# An antibody interface on a Selenomonas 4Fe-4S cluster-binding domain-containing protein

The surface covered by this antibody Fv ran from a group of charged helices to the neighbouring strands of its target, a 4Fe-4S cluster-binding domain-containing protein from Selenomonas. All structures and binding effects were predicted by computation, and none was measured.

Target sequence: MSILVPLVSSGITMNEIPGRIAVYFELGNCTQGCPGCHSPHLSEQQVLAITPLEELEGIAETQATKGANAIVLMGGTTNGISKRDLIELLRRLSSILPVCLYSGSDDEEYDKDIARAASISWLKTGSYQKERGGLDNPRTNQRFYEVEEYICMDKSDTYLCVRTRFHDRTYLFQDNQKGDT

Starting antibody: VH: EVQLQESGPSLVKPSQTLSLTCSVTGDSISLYYLSWIRKFPGNKLEYMGYIEDDGDTDYHPSLKSRISITRDTSKNQYYLQLNSVTTEDTATYYCASNQQRVWGAGTTVTVSS VL: DIVLTQSPATLSVTPGDSVSLSCRASQSILNGAHWYQQKSHESPRLLIKYATRLLSGIPSRFSGSGSGTDFTLSINSVETEDFGMYFCQQGREDPPTFGGGTKLEIK

Co-folded model of the target and the binder:
């Protein structure tokens, strides 16, 4: 069965994944009622294009031929999408380009579980809090992770495994100091 | 650090039910999927099905009529039942997690009279 | 079901040789081919995800290439520890399926 995505918009961004030209997909129907949220339309049943995943894949494939080298999904953890569907959505997109998930959730362990299960390449966590700002604010509650999968073996064990390490790269959003003087 | 280990009988008679257990251990147990995969003599691998952390299951269509995958969250154990086995079910059975990124050691089951 | 056809079925080589293993899908899986190694009496282990992405800790002599329907696992200068079975796998379309395997053996 086709996964249906509550798509608000799509396009190209250079700002969400350091060093990448990403196709973004912005999801609606956000159930997070954060005070001071900068994207309130995502939580207020805005007009959505309920879109089959295959259409997102087609957009991503087209942009890949034009030079995009990553995909960012903006939302998914607070949008009424089941965990199963979100993981499958992320896995399907990963067959096209490396994928980043921008979560608005404060449940970082849930977000990391999604990232492990979907084998994505980047994860942003944390709700927007006006007094702390976004990733570019030194006081931010948000984190941006680069996700590494690696082979491990306990030297006393015969089990092989794949493990996931989350490298905090939030500083890459904060080294752009304003030239104020 | 999740470790998976299969256990169960090594010999099952035709027409009986094959029952296997996958025991999960480790300091941080973060399983989303638990899958069962089997390897036949001749090295062919077959995906059998999975169970999610919420108990939802999905089975390979060829096995759907006789397979059951269940779990006991209090014991960190997952179970495979395969009904009405034949000699063609002789295989090494594996449990695997995280989209087959973590595999158990496997258990060999022979179906023979 | 998506059928993955691996060739050759057996590849006999001397350590130091360079080899390529083929996996062909019955329909496009984009970059969704994954490669596993299984040595005798061991469980399979993932080497390469999404056609080309080596996991950390996998020796750099391993590489993957291809997209769509044709995929290749290459081993530059085979070492004695590399002998065993190699499987490609797709999980893009249900049900997940595996190729028939290539046995890499010493000549």
């Amino acid at each position: 069965m086709s996964i249906l995505v509550p798509l608000v918009s799509s396009g190209i961004t250079m700002n969400e994944i350091p060093g990448r030209i990403a196709v973004y997909f912005e999801l609606g129907n956000c159930t997070q009622g954060c005070p001071g949220c900068h994207s309130p339309h995502l939580s207020e049943q805005q007009v959505l294009a309920i879109t089959p995943l295959e259409e997102l894949e087609g957009i991503a494939e087209t942009q890949a031929t034009k030079g995009a080298n990553a995909i960012v999904l903006m939302g998914g953890t607070t949008n009424g999408i089941s965990k199963r569907d979100l993981i499958e959505l992320l896995r399907r997109l990963s067959s096209i380009l490396p994928v980043c998930l921008y979560s608005g959730s404060d449940d970082e362990e849930y977000d990391k579980d999604i990232a492990r299960a979907a084998s994505i390449s980047w994860l942003k966590t944390g709700s927007y809090q006006k007094e702390r700002g976004g990733l570019d604010n030194p006081r931010t509650n948000q984190r941006f992770y680069e996700v590494e999968e690696y082979i491990c073996m306990d030297k006393s064990d015969t089990y092989l495994c794949v493990r996931t390490r989350f490298h905090d790269r939030t500083y890459l959003f904060q080294d752009n100091q304003k030239g104020d003087t | 650090e999740v470790q998976l280990q299969e256990s169960g009988p090594s010999l099952v008679k035709p027409s009986q039910t094959l029952s296997l257990t996958c025991s999960v251990t480790g300091d941080s147990i973060s399983l989303y999927y638990l899958s069962w995969i089997r390897k036949f003599p001749g090295n062919k691998l077959e995906y059998m099905g999975y169970i999610e952390d919420d108990g939802d299951t999905d089975y390979h269509p060829s096995l759907k009529s006789r397979i059951s995958i269940t779990r006991d969250t209090s014991k960190n154990q997952y179970y495979l039942q395969l009904n009405s086995v034949t000699t063609e079910d002789t295989a090494t059975y594996y449990c695997a997690s995280n989209q087959q990124r973590v595999w158990g050691a496997g258990t060999t089951v022979t179906v023979s009279s | 079901d998506i059928v993955l056809t691996q060739s050759p079925a057996t590849l006999s080589v001397t350590p130091g040789d360079s080899v390529s293993l083929s996996c062909r899908a019955s329909q496009s899986i984009l970059n969704g081919a994954h490669w596993y190694q299984q040595k005798s009496h061991e469980s399979p282990r993932l080497l390469i995800k999404y056609a080309t992405r080596l996991l950390s800790g996998i020796p750099s002599r391993f590489s993957g290439s291809g997209s769509g329907t044709d995929f290749t696992l290459s081993i530059n200068s085979v070492e004695t520890e590399d002998f065993g079975m190699y499987f490609c796998q797709q999980g893009r379309e249900d049900p997940p399926t595996f190729g028939g395997g290539t046995k890499l053996e010493i000549k």

Numbering is sequential along each chain and follows no antibody scheme. Antibody residues are labelled heavy or light, and all others belong to the target. Each candidate was made from, and compared with, the parent sequence, meaning the best design up to that point.

## The helical face from Glu57 to Ile96

The first candidate changed light Leu30 to Lys in CDR-L1, where the leucine had rested against target Glu61, Ser95 and Ile96. Predicted affinity rose, and the mutation was kept. Lysine lost the contact with Ile96 but still lay against Glu61 and Ser95, and it formed a salt bridge with Glu61. It probably suited this site because its hydrocarbon stem preserved packing while its charged tip paired with the acid.

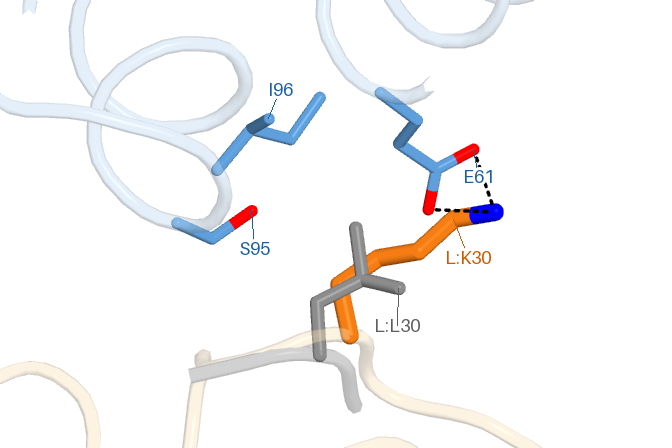
Light Leu30 to Lys, with the old side chain in gray, the new one in orange, and target Glu61, Ser95 and Ile96 in blue. Dashes in these pictures mark polar contacts in a single prediction; some don't hold up in repeat predictions, and the text doesn't count them.

The next candidate combined heavy Tyr33 to Ile, heavy Asp56 to Trp, light Lys49 to Arg and light Arg92 to Lys. The tyrosine had covered target Ile87, and the aspartate had grazed Arg84. The lysine had bonded to Ser119 and Glu149, and the arginine to Glu57 and Ser95. The set was predicted to impair binding severely and was discarded. No reliable pose emerged, so the loss could not be traced to any one contact.

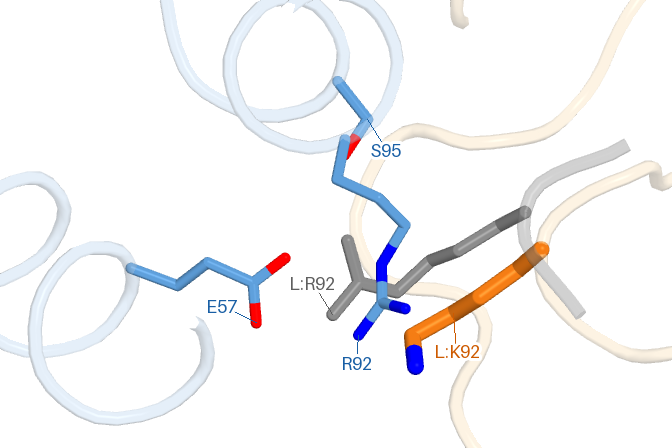
Light Arg92 to Lys, superimposed on the parent's pose, with target Glu57, Arg92 and Ser95.

Heavy Tyr33 to Ser, made alone, replaced the CDR-H1 ring that lay on target Ile87. Predicted affinity fell sharply, and the tyrosine stayed. The complex could not be modelled with confidence, but a small polar serine was plausibly unable to cover the isoleucine or support the surrounding loop.

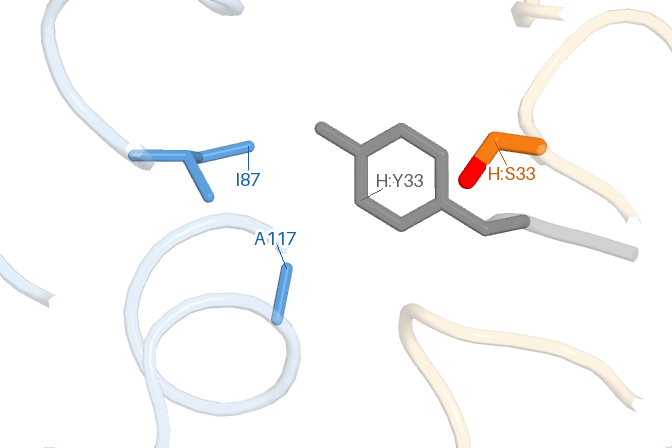
Heavy Tyr33 to Ser, with target Ile87 and Ala117.

Heavy Thr57 to Ala was paired with light Asn31 to Arg. The threonine had only brushed target Arg84, whereas the asparagine had hydrogen-bonded to the backbone of Ser95 and Ile96. The pair was predicted to improve binding and entered the parent sequence. Alanine made no stable contact, while arginine retained the main-chain bond to Ser95 and the bond to Ile96. With nothing added, the contacts did not explain the gain.

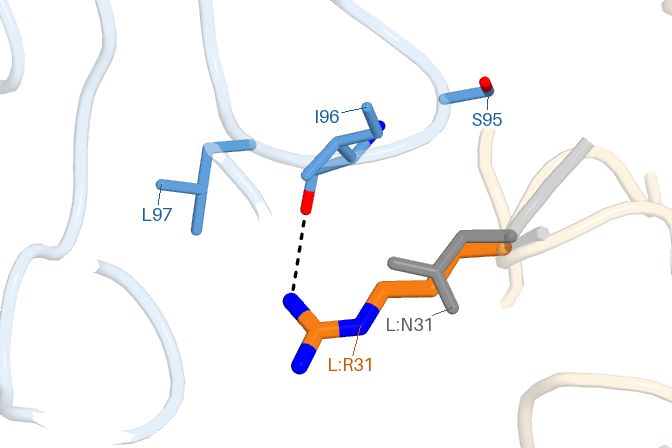
Light Asn31 to Arg, with target Ser95, Ile96 and Leu97.

Another candidate carried light Lys30 to Arg, light Arg31 to His, light Ser56 to Tyr and light Arg92 to Thr. The three basic residues had engaged target Glu61, the Ser95 backbone and Glu57, respectively, and the serine had lain along the strand from Glu148 to Tyr150. A large fall in predicted affinity left the parent sequence unchanged. No dependable pose was obtained, so lost charge pairing and crowding at the strand remained only possible causes.

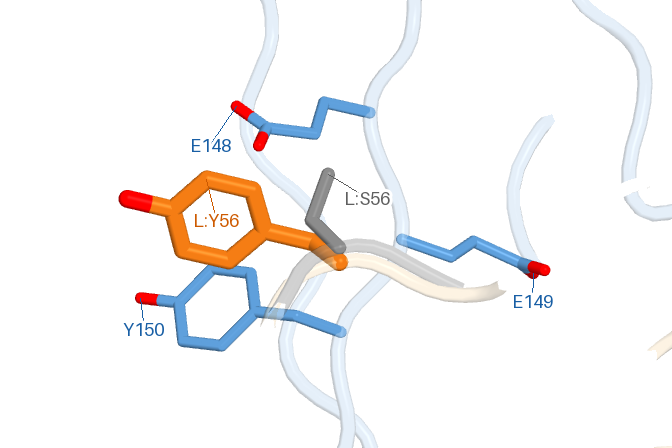
Light Ser56 to Tyr, with target Glu148, Glu149 and Tyr150.

Light Gly32 to Asp added a side chain where CDR-L1 had just reached target Ser95. It was predicted to impair binding greatly and was dropped. Aspartate gained no contact, while light Lys30 lost its packing against Glu61 and Ser95, and light Arg31 lost its main-chain bond to Ser95. The loop probably needed the small size or flexibility of glycine to seat these neighbours.

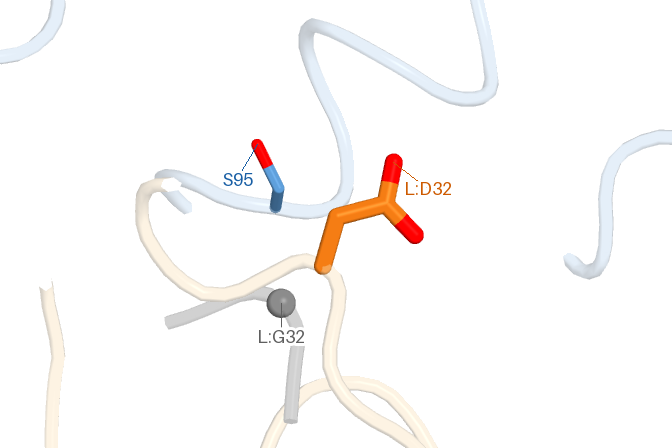
Light Gly32 to Asp, with target Ser95.

## Arg84, Ser94 and the edge of the strands

Heavy Tyr33 to His was tested with light Tyr50 to Phe. In the parent's model, the heavy tyrosine had skimmed target Arg84, and the light tyrosine had lain over Ser94 and Ser95. Predicted affinity fell, and neither mutation was kept. Phenylalanine preserved the packing on both serines, but histidine found no steady partner and heavy Tyr32 lost contact with Lys83. This suggested a disturbed CDR-H1, although the two mutations were not separated.

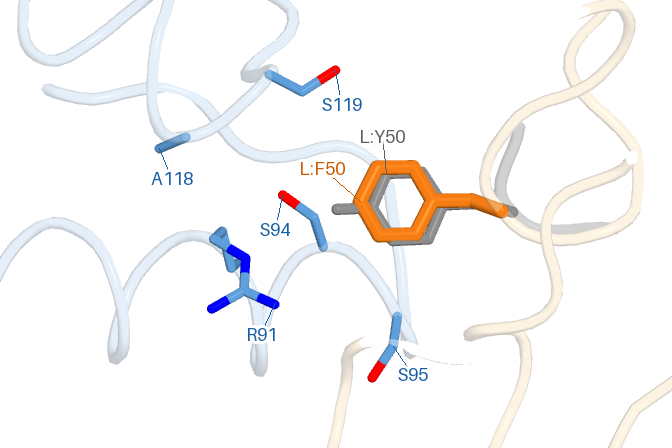
Light Tyr50 to Phe, with target Arg91, Ser94, Ser95, Ala118 and Ser119.

Heavy Glu52 to Asp, heavy Asp54 to Glu and light Ile29 to Val came next. Both CDR-H2 acids had formed salt bridges with target Arg84, and the isoleucine had marginal contact with Ser95. The combination was predicted to improve binding and was carried forward. Both mutated acids lost their bridges, as did heavy Asp56, but heavy Asp58 now paired with Arg84 and heavy Tyr50 settled against it. Valine remained peripheral. A rearrangement around the arginine may have helped, though no single mutation could be credited.

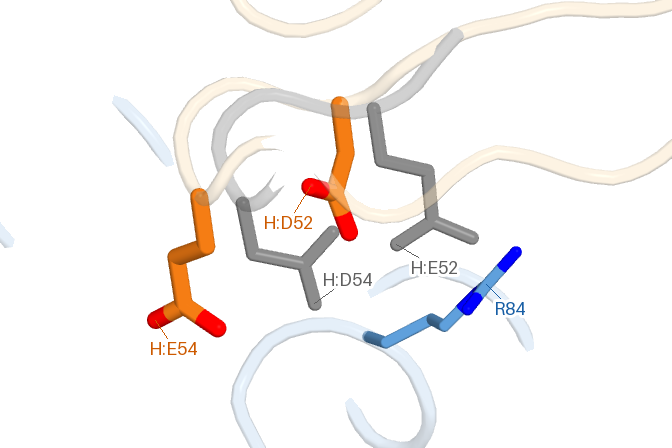
Heavy Glu52 to Asp and heavy Asp54 to Glu, with target Arg84.

The following candidate joined heavy Tyr33 to Trp, heavy Tyr50 to Asp, heavy Asp53 to Ser and light Arg53 to Ser. The heavy residues had contacted target Ile87, Arg84 and Lys83, respectively, and the light arginine had reached Pro98 and the Ser94 backbone. Predicted affinity fell, so the parent sequence stood. Tryptophan spanned Arg84 and Ile87, and the new aspartate bridged to Arg84, but heavy Asp58 lost its own bridge there. The serines also gave up the Lys83 salt bridge and the Ser94 and Pro98 contacts, losses that probably outweighed the gains.

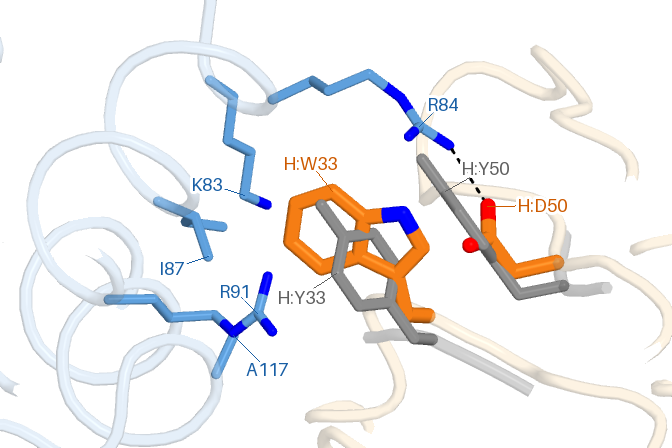
Heavy Tyr33 to Trp and heavy Tyr50 to Asp, with target Lys83, Arg84, Ile87, Arg91 and Ala117.

Heavy Asp27 to Thr and heavy Arg101 to Thr were combined with light Tyr50 to Asp and light Ser56 to Ala. The aspartate had grazed target Arg163, while the CDR-H3 arginine had bonded to Ser119 and Glu149 and leaned on Val162. The tyrosine had covered Ser94 and Ser95, and the serine had hydrogen-bonded to Glu148. This candidate was predicted to impair binding severely and was set aside. Alanine kept the main-chain bonds to Glu149 and Ile151 but lost the bond to Glu148, and the other new residues made little or no contact. Removing a salt bridge and aromatic packing together was a likely cause.

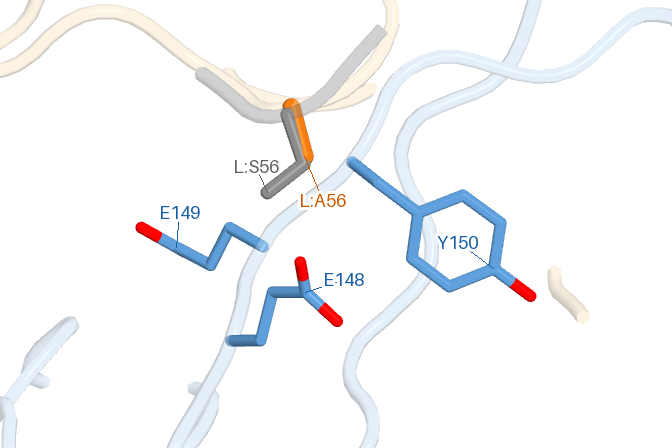
Light Ser56 to Ala, with target Glu148, Glu149 and Tyr150.

## Around Arg91, Ser95 and Ala117

Heavy Tyr32 to Phe and heavy Asn98 to Asp were made alongside light Arg92 to Tyr and light Pro96 to Tyr. The heavy tyrosine had sat against target Lys83, Ile87 and Ala117, while the asparagine and proline had no stable partners. Light Arg92 had bonded to Glu57 and Ser95 but lay close to the like charge of target Arg92. Predicted affinity rose, and all four mutations joined the parent sequence.

Phenylalanine retained the old ring's packing, and aspartate reached Ala117. In CDR-L3, light Tyr92 hydrogen-bonded to target Glu57 and Arg92, and light Tyr96 lay against Arg91 and hydrogen-bonded to it. Relief of charge repulsion and wider coverage of the helix probably contributed, although their shares were unknown.

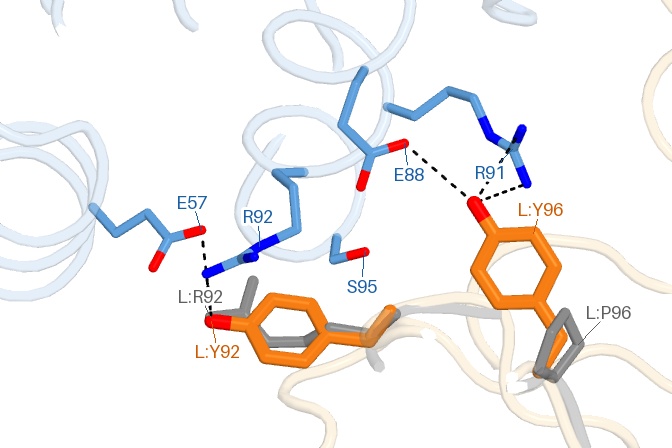
Light Arg92 to Tyr and light Pro96 to Tyr, with target Glu57, Glu88, Arg91, Arg92 and Ser95.

Light Arg31 to Leu altered a residue that had held target Ser95 through its main chain. The mutation was predicted to impair binding and was not retained. Leucine kept that bond and added packing against Ser95 and Ile96, while the distant bridge from heavy Asp58 to Arg84 disappeared. The local contacts did not account for the decline.

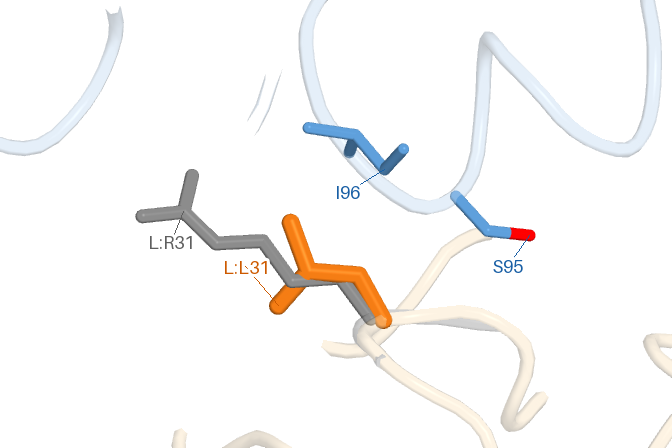
Light Arg31 to Leu, with target Ser95 and Ile96.

## From the helices to Val162

A further candidate contained heavy Asp27 to Glu, heavy Phe32 to Tyr, heavy Arg101 to Val and light Arg53 to Tyr. The aspartate had lacked a steady partner, and the phenylalanine had covered target Lys83, Ile87 and Ala117. The heavy arginine had engaged Glu149 and Val162, and the light arginine Ser94 and Pro98. Predicted affinity fell, and the candidate was dropped. Glutamate gained a salt bridge with Arg163, but neither tyrosine reproduced the old contacts, and valine kept only Val162. The new bridge apparently could not offset these losses.

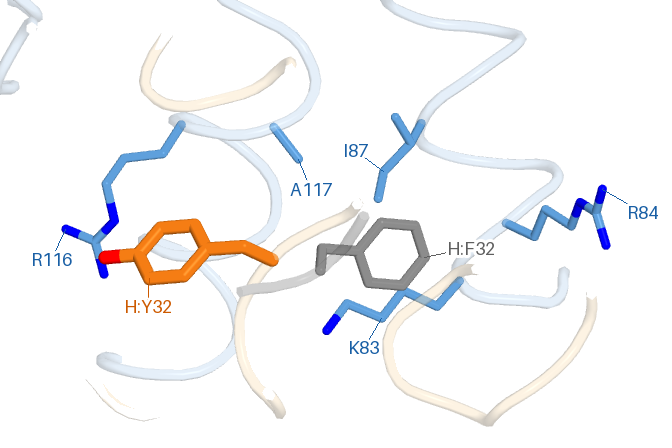
Heavy Phe32 to Tyr, with target Lys83, Arg84, Ile87, Arg116 and Ala117.

Heavy Tyr50 to Gln was coupled with heavy Val102 to Lys. The tyrosine had both supported and hydrogen-bonded to target Arg84, whereas the valine had lightly touched Cys161 and Val162. Predicted affinity fell steeply, and the parent sequence was retained. Lysine lay against Tyr159 and Cys161, but glutamine made no lasting contact and heavy Phe32 parted from Ala117. Losing the ring beside Arg84 may have mattered, though the lysine could also have been responsible.

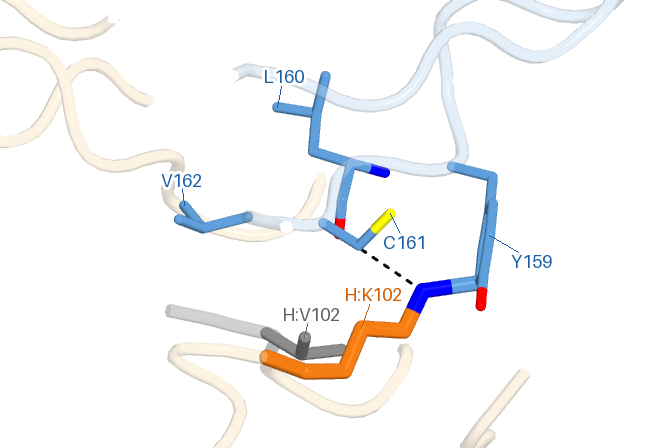
Heavy Val102 to Lys, with target Tyr159, Leu160, Cys161 and Val162.

## The acidic and basic ends of the helical face

Light Lys30 to Tyr, light Tyr50 to Thr and light Tyr92 to Glu were introduced together. The lysine had paired with target Glu61, light Tyr50 had covered Ser94 and Ser95, and light Tyr92 had bonded to target Glu57 and Arg92. The set was predicted to impair binding greatly and was discarded. It gave no trustworthy pose, but removing a positive charge and adding a negative one near the target's glutamates was plausibly unfavourable.

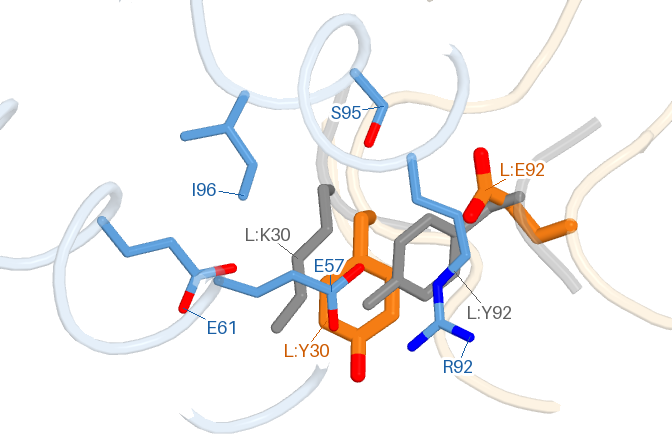
Light Tyr92 to Glu and light Lys30 to Tyr, with target Glu57, Glu61, Arg92, Ser95 and Ile96.

Another candidate combined heavy Ser30 to Thr, heavy Phe32 to Trp, heavy Tyr50 to Ala and heavy Asp58 to Ala. The serine had brushed target Asp113, the phenylalanine had covered Lys83, Ile87 and Ala117, and the other two had held Arg84. Predicted affinity fell, and none of the mutations was adopted. Tryptophan kept the phenylalanine's contacts, but heavy Tyr33 lost Ile87, threonine had no stable partner, and the alanines largely released Arg84. The looser hold on this helix probably contributed.

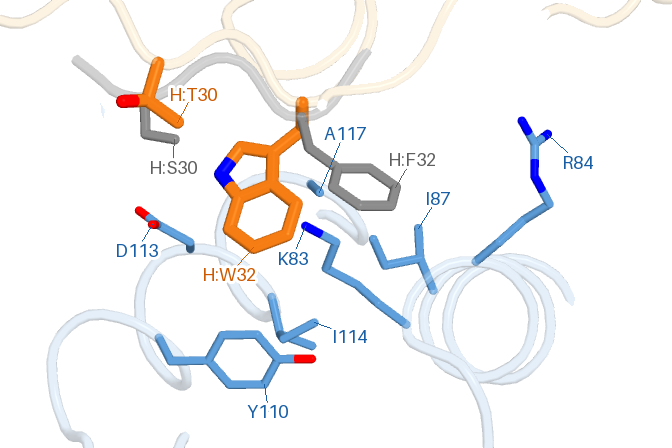
Heavy Phe32 to Trp and heavy Ser30 to Thr, with target residues including Lys83, Ile87, Asp113 and Ala117.

## The interface as a whole

The best design carried heavy Tyr32 to Phe, heavy Glu52 to Asp, heavy Asp54 to Glu, heavy Thr57 to Ala and heavy Asn98 to Asp. It also had light Ile29 to Val, light Leu30 to Lys, light Asn31 to Arg, light Arg92 to Tyr and light Pro96 to Tyr. Its predicted affinity was far above that of the starting antibody, and its interface was modelled with confidence.

Final antibody: VH: EVQLQESGPSLVKPSQTLSLTCSVTGDSISLFYLSWIRKFPGNKLEYMGYIDDEGDADYHPSLKSRISITRDTSKNQYYLQLNSVTTEDTATYYCASDQQRVWGAGTTVTVSS VL: DIVLTQSPATLSVTPGDSVSLSCRASQSVKRGAHWYQQKSHESPRLLIKYATRLLSGIPSRFSGSGSGTDFTLSINSVETEDFGMYFCQQGYEDPYTFGGGTKLEIK

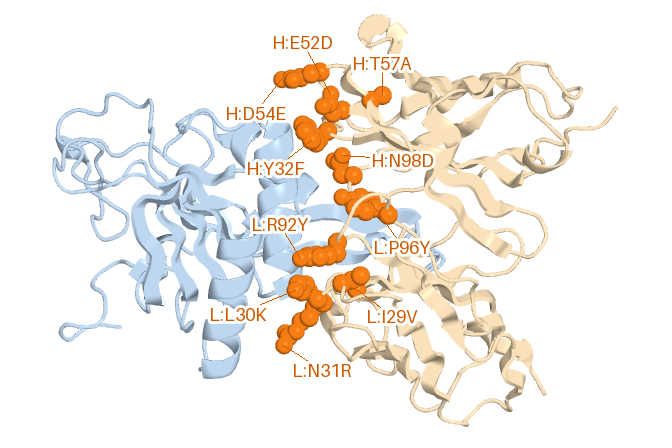
The final complex, with the target in pale blue, the antibody in pale orange, and side chains that differ from the start as orange spheres.

At the basic end of the helical face, the predictions favoured aromatic rings flanked by acids. Heavy Phe32 and heavy Tyr33 covered target Ile87, and heavy Tyr50 supported Arg84. In the final model, heavy Asp52 and heavy Asp58 both paired with Arg84, and heavy Asp53 with Lys83.

Toward the acidic end, they favoured a positive charge at light Lys30 opposite target Glu61, arginine over leucine at light position 31, and a ring at light position 50 over Ser94 and Ser95. Light Tyr92 and light Tyr96, which arrived within a larger set, offered uncharged hydrogen bonding among target Glu57, Arg91 and Arg92. Along the strands, the favoured design kept the basic heavy Arg101 and light Lys49 on target Glu149, with the small light Ser56 bonded to the backbone.

The clearest changes to avoid, each tested alone, were heavy Tyr33 to Ser and light Gly32 to Asp. Less directly, the combined mutations suggested that predicted affinity suffered when established rings and charge pairs were exchanged for new contacts at the rim.